# Changes to an antibody Fv against an AsnC/Lrp domain protein

The target was the transcription regulator AsnC/Lrp ligand binding domain-containing protein from Candidatus Lokiarchaeota.

Target sequence: MEKIKMSTQDKVVAFILLVTDSVATQQIFHDVKKMDKVKEAHMIYGDYDLIIKVELNNLQEMTAFMMQLRKDFAVKKSSTLITLSEGNSS

Starting Fv, numbered sequentially along each chain: VH: EVQLVESGGVVVQPGGSLRLSCAASGFTFSDQSMSWVRQAPGKGLEWVSLIARSGINSYYADSVKGRFTISRDNSKNSLYLQMSSLRAEDTALYYCASTPSYLYRGSPYEKDVWGKGTTVTVSS VL: DIQMTQSPSSLSASVGDRVTITCQASQVILFLLNWYQQKPGKAPKLLIYDASNLYTGVPSRFSGSGSGTDFTFTISSLQPEDIATYYCQQSDEIPYTFGPGTKVDIK

Folding the sequences together gives this model.
């Protein structure tokens, strides 16, 4: 089994699942769409209320994004799923 | 054309109360997190408080926590600071400012806007 | 709370000189560090955000670098209009503390 590698040229792609206050979910959904780093956003059913796809340059930026997201919004719970990349292939 | 204009700064006695206002124009106020930053005479900048763009989350420096309340009214493009139990060390020029946020880097909504400040003097 | 220090507290330099100001955080922070310029009698202006990024409309003679606890602000060629006090500010952890400022004058 080959190891999956991250290229220094590839962005970090993650899916963030959020539990939000039910009265704030639509406002948060509209606000996250204004963020250039957010590539997709969906209101969802289930254990979570929102899923967003983000593209960042590295894991340090992921930490900064999550910290600031929790400061700006009433987030009850979050789960971050970072995608794996196989590296550059030419 | 882009402006923040603070008002309400006056001389007050220790233990007194005061409400500062800040009016925004020329930009979309509801897109910005907003802060109060103060500067005592001859001193440096001190972060006082921040309120998120929705108005739901607010934060305070320890030196003002429990005494100051930040609020905003996006329909009036206005930011407020309610001050109580004022002390001599609260004497300062109070700036209203938009707060750059990492979340909005690379989008046209992020702005660095400061008012000229309003002076609060707490005189015993 | 994260305390910020700056060095030097003041300096005088000639037009055209390279000026370097340092800022130190009391604990490791992410890259979320800003540099502000405040001219006498004026409100602060953002110059550098997130340690090294130039804010829109800011001249390229201004730059920033650093990580962890140690951050550096540089004016590559000092100009007369750069007379000001320069503040670092961390935006990693509430409260978003400023450094004490560095006053820059022309000889």
């Amino acid at each position: 089994m080959e190891k999956i590698k991250m290229s220094t040229q590839d962005k970090v792609v993650a899916f963030i699942l959020l539990v939000t206050d039910s009265v704030a979910t639509q406002q948060i959904f509209h606000d996250v769409k204004k963020m250039d780093k957010v590539k997709e956003a969906h209101m969802i059913y289930g254990d979570y209320d929102l899923i967003i796809k983000v593209e960042l340059n590295n894991l340090q930026e992921m930490t900064a994004f999550m910290m600031q997201l929790r400061k700006d919004f009433a987030v009850k719970k979050s789960s971050t799923l970072i995608t794996l990349s196989e590296g550059n292939s030419s | 054309e882009v402006q923040l204009v603070e008002s309400g700064g006056v001389v007050v006695q220790p233990g007194g109360s005061l409400r500062l206002s800040c009016a925004a124009s020329g930009f979309t106020f509801s897109d910005q997190s907003m802060s109060w930053v103060r500067q005592a005479p001859g001193k440096g900048l001190e972060w006082v408080s921040l309120i998120a763009r929705s108005g739901i989350n607010s934060y305070y420096a320890d030196s003002v926590k429990g005494r100051f309340t930040i609020s905003r009214d996006n329909s009036k493009n206005s930011l407020y600071l309610q001050m109580s139990s004022l002390r001599a060390e609260d004497t300062a020029l109070y700036y209203c400012a938009s707060t750059p946020s990492y979340l909005y880097r690379g989008s046209p909504y992020e702005k660095d806007v400061w008012g000229k400040g309003t002076t609060v003097t707490v005189s015993s | 709370d994260i305390q910020m220090t700056q060095s030097p507290s003041s300096l005088s330099a000639s037009v055209g000189d390279r000026v370097t100001i340092t800022c130190q955080a009391s604990q490791v922070i992410l890259f979320l560090l800003n540099w502000y310029q405040q001219k006498p009698g004026k409100a602060p202006k953002l110059l550098i955000y997130d340690a090294s990024n130039l804010y829109t409309g800011v001249p390229s003679r201004f730059s920033g670098s650093g990580s962890g606890t140690d951050f550096t602000f540089t004016i590559s060629s000092l100009q007369p209009e750069d007379i000001a006090t320069y503040y670092c500010q961390q935006s990693d952890e509430i409260p978003y503390t400023f450094g004490p400022g560095t006053k820059v004058d022309i000889k």

All structures and outcomes here were predicted computationally and were not checked by experiment.

## Heavy S54H and S58A

Neither heavy Ser54 nor Ser58, both in CDR-H2, made steady contact with the target. With S54H and S58A, predicted engagement strengthened, and this mutant became the current lead.

His54 rested against target Gln27 and Phe73 and hydrogen-bonded to target Asp31, while Ala58 found no lasting partner. The longer reach of histidine offered a plausible explanation, though neither change was tested alone.

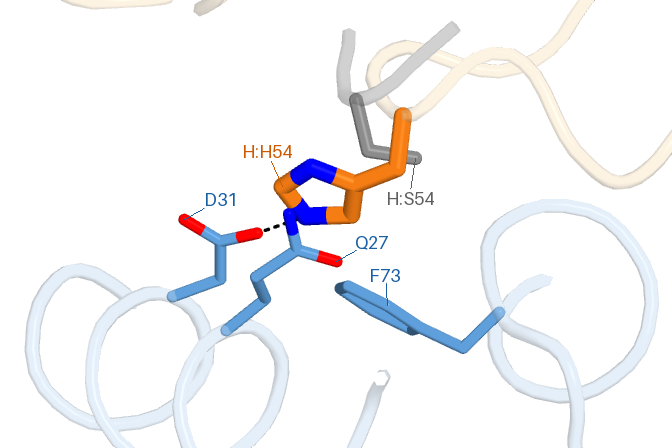
Heavy S54H, with the old side chain in gray, the new one in orange, and target Gln27, Asp31 and Phe73 in blue. Each close-up shows one of several predicted models, with close polar atoms joined by dashes; some don't hold up in repeat predictions, and the text doesn't count them.

## Heavy Y59W and S107Q

Heavy Tyr59 in CDR-H2 lay against target Lys71 and hydrogen-bonded to its backbone, while heavy Ser107 in CDR-H3 grazed target Lys34 and Asp36. Between this mutant and the current lead, the lead was by far the better predicted binder.

The mutant could not be placed reliably. Losing the tyrosine hydroxyl may have hurt, but so may the larger residue at 107.

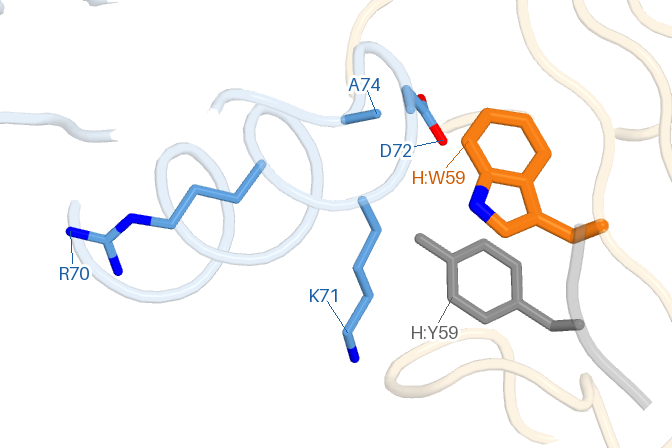
Heavy Y59W with target Arg70, Lys71, Asp72 and Ala74.

## Light L30D

Light Leu30 in CDR-L1 sat against target Thr63, Ala64 and Met67. Assessing L30D suggested much poorer predicted binding.

No dependable binding arrangement emerged. This largely nonpolar helical patch probably offered aspartate little compensation for shedding its water.

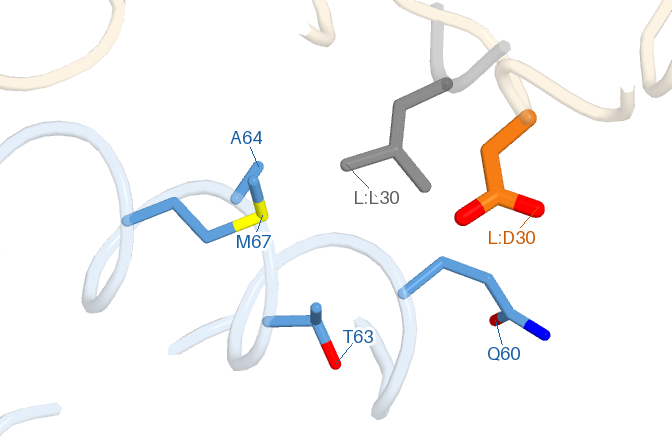
Light L30D with target Gln60, Thr63, Ala64 and Met67.

## Heavy H54L and light E93D

Heavy His54 contacted target Gln27, Asp31 and Phe73, and light Glu93 in CDR-L3 only brushed target Lys71. Modelled engagement stayed about level, and neither change was kept.

Leu54 gave up the hydrogen bond to Asp31 but kept the other contacts and reached target Ile28. Light Asp93 remained peripheral. Extra hydrophobic packing may have replaced the polar interaction.

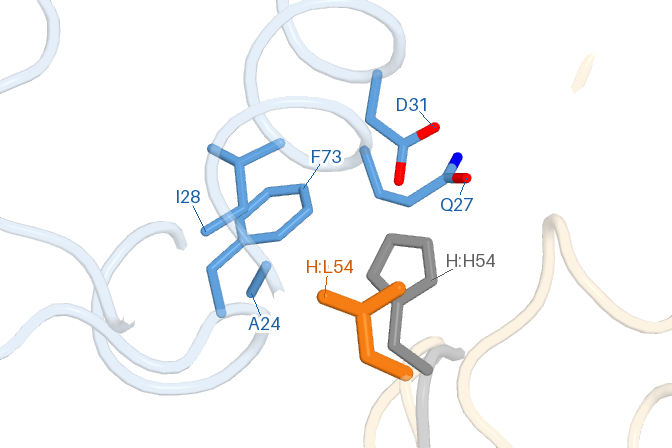
Heavy H54L with target Ala24, Gln27, Ile28, Asp31 and Phe73.

## Heavy S33N

Heavy Ser33 in CDR-H1 made only glancing contact with target Asp72. Of the two designs, the current lead was expected to bind far better than the S33N mutant.

The mutant's placement was uncertain, and so faint an original contact did not explain the drop. There may have been too little room for asparagine.

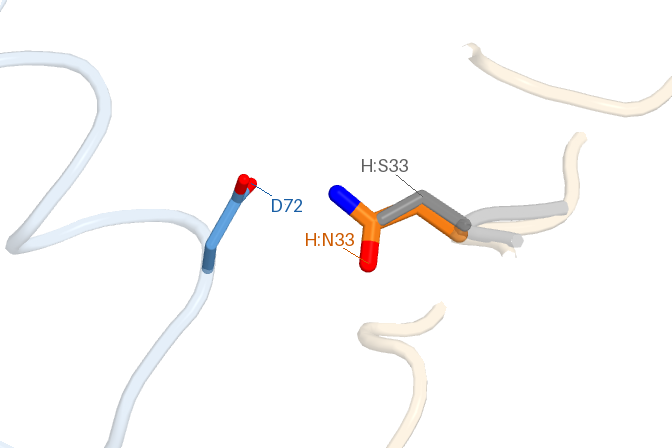
Heavy S33N overlaid on the earlier design's pose, with target Asp72.

## Heavy Y102W

Heavy Tyr102 in CDR-H3 nestled among target Lys37, Glu61, Ala64 and Phe65, hydrogen-bonding to Glu61 and, through its backbone, to Lys37. Evaluating Y102W pointed to essentially unchanged predicted binding, so the current lead stayed.

Trp102 preserved the packing and the backbone bond. The bond to Glu61 disappeared, as did one between heavy Ser101 and target Asp72. The larger ring perhaps offset those losses.

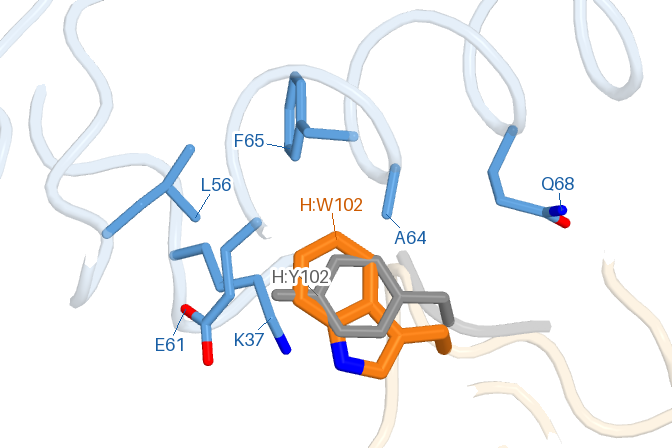
Heavy Y102W with target Lys37, Glu61, Ala64 and Phe65.

## Heavy D31A and S101E

Heavy Asp31 in CDR-H1 formed a salt bridge with target Lys34, and heavy Ser101 in CDR-H3 hydrogen-bonded to target Asp72. With both changed, computed engagement fell sharply.

No convincing complex formed in the prediction. Alanine could not make the salt bridge, and glutamate would have brought negative charge near Asp72. Either or both could have been responsible.

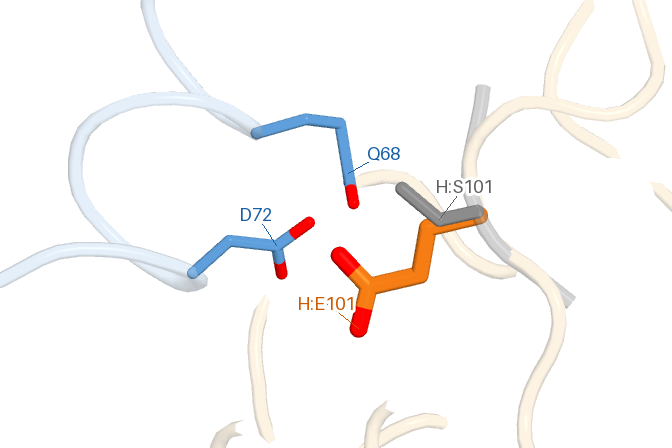
Heavy S101E overlaid on the earlier design's pose, with target Gln68 and Asp72.

## Heavy S107W

Heavy Ser107 lay at the fringe of target Lys34 and Asp36. Set against S107W, the current lead was the much stronger predicted binder.

The mutant had no trustworthy pose to explain this. Both mutants that enlarged this serine fared badly, so crowding or an altered CDR-H3 shape seemed possible.

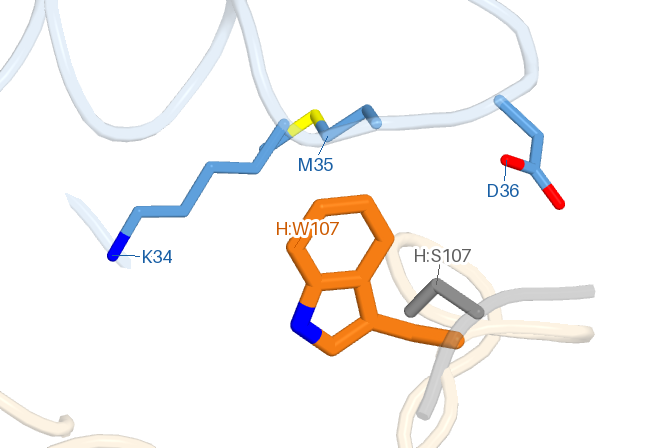
Heavy S107W with target Lys34, Met35 and Asp36.

## Light Y96E

Light Tyr96 in CDR-L3 only skimmed target Gln68 and Lys71. The prediction for Y96E suggested better binding, and the mutant became the current lead.

Glu96 formed a salt bridge with target Lys71. Heavy Tyr102 and light Leu32 also gained packing against target Gln68, while the backbone of light Asp92 lost its hydrogen bond to Lys71. Giving the lysine an oppositely charged partner probably outweighed that loss.

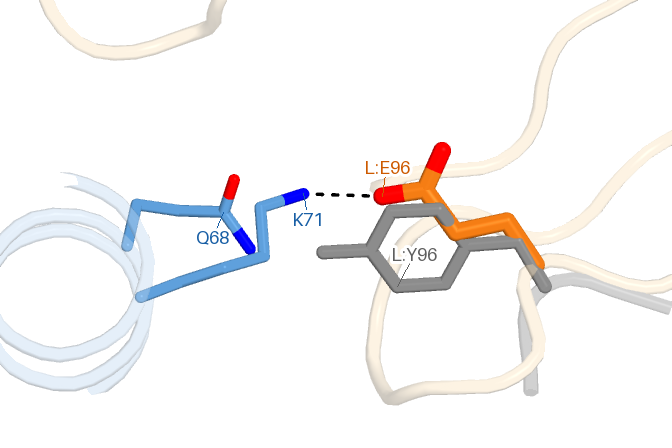
Light Y96E with target Gln68 and Lys71.

## Light F31T

Light Phe31 in CDR-L1 covered target Gln60, Glu61 and Ala64. With F31T, expected engagement weakened greatly.

The mutant's position on the target was unresolved. Threonine was probably too small to cover the helix as the aromatic ring had.

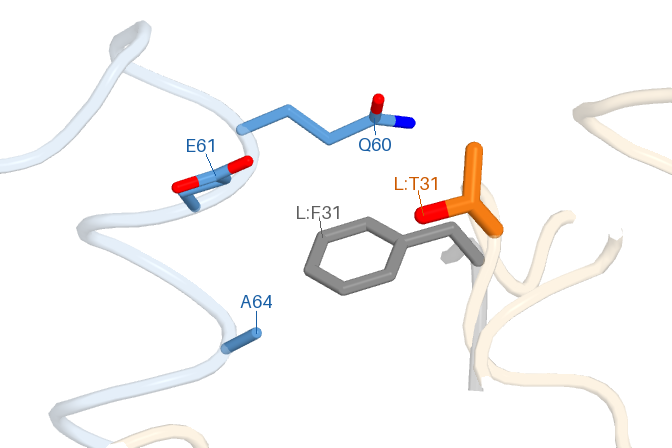
Light F31T overlaid on the earlier design's pose, with target Gln60, Glu61 and Ala64.

## Heavy Y104R

Heavy Tyr104 in CDR-H3 leaned on target Lys34 and Met35. Of the current lead and Y104R, the lead was predicted to bind far better.

Arg104 scarcely reached Met35. The salt bridge from heavy Asp31 to target Lys34 vanished, along with the bonds from heavy Asn57 and Tyr59 to the target Lys71 backbone. Replacing a ring with a positive charge beside Lys34 likely unsettled the wider interface.

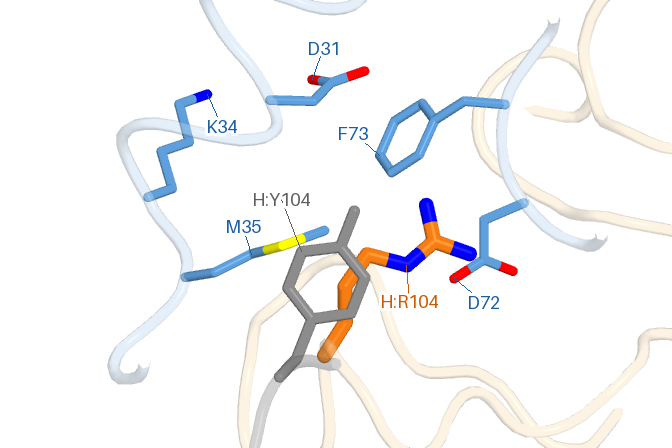
Heavy Y104R with target Asp31, Lys34, Met35, Asp72 and Phe73.

## Heavy G106R

Heavy Gly106 in CDR-H3 had marginal contact with target Asp36. Modelling G106R suggested much the same binding, and the change was not kept.

Arg106 was just as marginal, forming no salt bridge, and heavy Tyr109 lost its packing against target Lys34. A nearby opposite charge apparently was not enough.

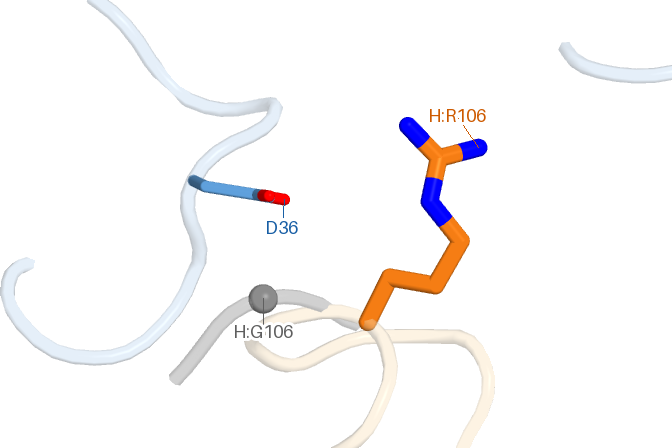
Heavy G106R with target Asp36.

## Heavy N57T

Heavy Asn57 in CDR-H2 hydrogen-bonded to the backbone of target Lys71 and Phe73. Predicted engagement declined with N57T, so the current lead stood.

Thr57 touched target Ala74 instead, and heavy His54 lost its bond to target Asp31. Heavy Ile56 reached target Ala24 and the light Ser91 backbone bonded to target Lys71, but these gains seemingly could not replace the bonds of asparagine's amide.

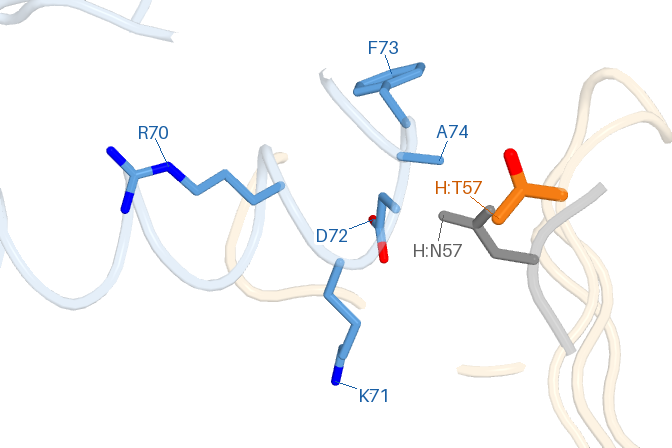
Heavy N57T with target Arg70, Lys71, Asp72, Phe73 and Ala74.

## Heavy Y102W with light Glu96 in place

Heavy Tyr102 now packed against target Lys37, Ala64, Phe65 and Gln68, still hydrogen-bonding to Lys37 and Glu61. Between Y102W and the current lead, the mutant was the better predicted binder and took over.

Trp102 kept the backbone bond and packed against target Lys37, Glu61, Ala64 and Phe65, while heavy Leu103 lost contact with target Leu69. These contacts did not clearly explain the gain. Since the same change had been neutral before light Y96E, that change may have shifted the fit to suit a larger ring.

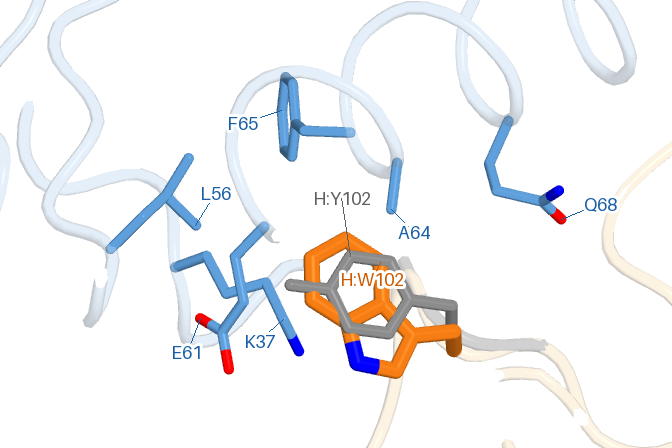
Heavy Y102W with target Lys37, Glu61, Ala64, Phe65 and Gln68.

## Heavy H54S and Y104F

Heavy His54 engaged target Gln27, Asp31 and Phe73, and heavy Tyr104 rested on target Lys34 and Met35. The computed result suggested about equal binding, and neither change was kept.

Ser54 had no steady contact, whereas Phe104 kept the tyrosine's partners and added target Asp31 and Phe73. A gain at 104 may have cancelled a loss at 54, although the two were not separated.

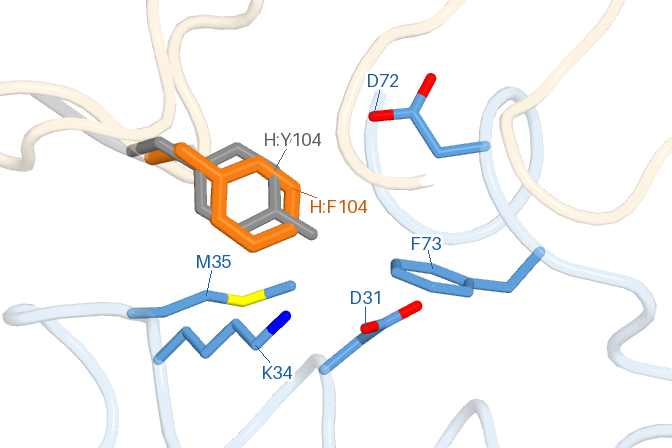
Heavy Y104F with target Asp31, Lys34, Met35, Asp72 and Phe73.

## Heavy S54H, S58A and Y102W with light Y96E

The best design overall carried these four changes. It was predicted to bind far better than the starting Fv, with moderate confidence in its interface.

Final sequence: VH: EVQLVESGGVVVQPGGSLRLSCAASGFTFSDQSMSWVRQAPGKGLEWVSLIARHGINAYYADSVKGRFTISRDNSKNSLYLQMSSLRAEDTALYYCASTPSWLYRGSPYEKDVWGKGTTVTVSS VL: DIQMTQSPSSLSASVGDRVTITCQASQVILFLLNWYQQKPGKAPKLLIYDASNLYTGVPSRFSGSGSGTDFTFTISSLQPEDIATYYCQQSDEIPETFGPGTKVDIK

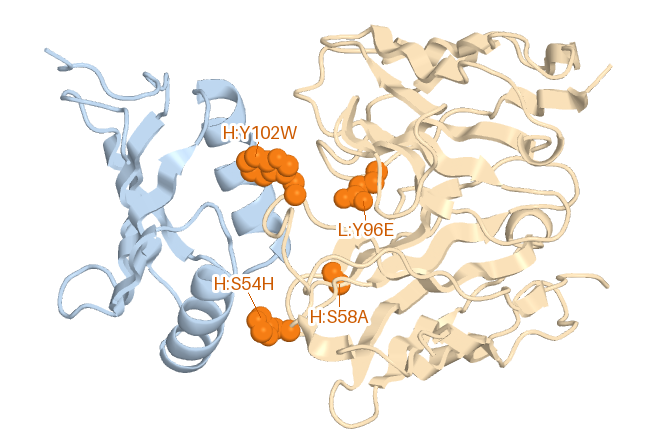
The whole final complex, with the target in pale blue, the binder in pale orange and the changed side chains as orange spheres.

## What this target wanted from a binder

The predictions favored complementary partners for two target lysines. Light Glu96 paired with Lys71, whose backbone was held by the heavy Asn57 amide and Tyr59 hydroxyl, and heavy Asp31 paired with Lys34.

They also favored hydrophobic cover for the target helix around Ala64, supplied by light Leu30 and Phe31 and heavy Trp102 and Leu103. Tryptophan beat tyrosine at heavy 102 only alongside light Glu96. Heavy 104 appeared to need an aromatic ring, and heavy 54 seemed suited to histidine or leucine, both long enough to reach target Phe73.

The predictions argued against aspartate at light 30, arginine at heavy 104, threonine at light 31 or heavy 57, and enlarging heavy Ser33 or Ser107 despite their faint contacts. Heavy Y59W with S107Q, and heavy D31A with S101E, were strongly disfavored as pairs.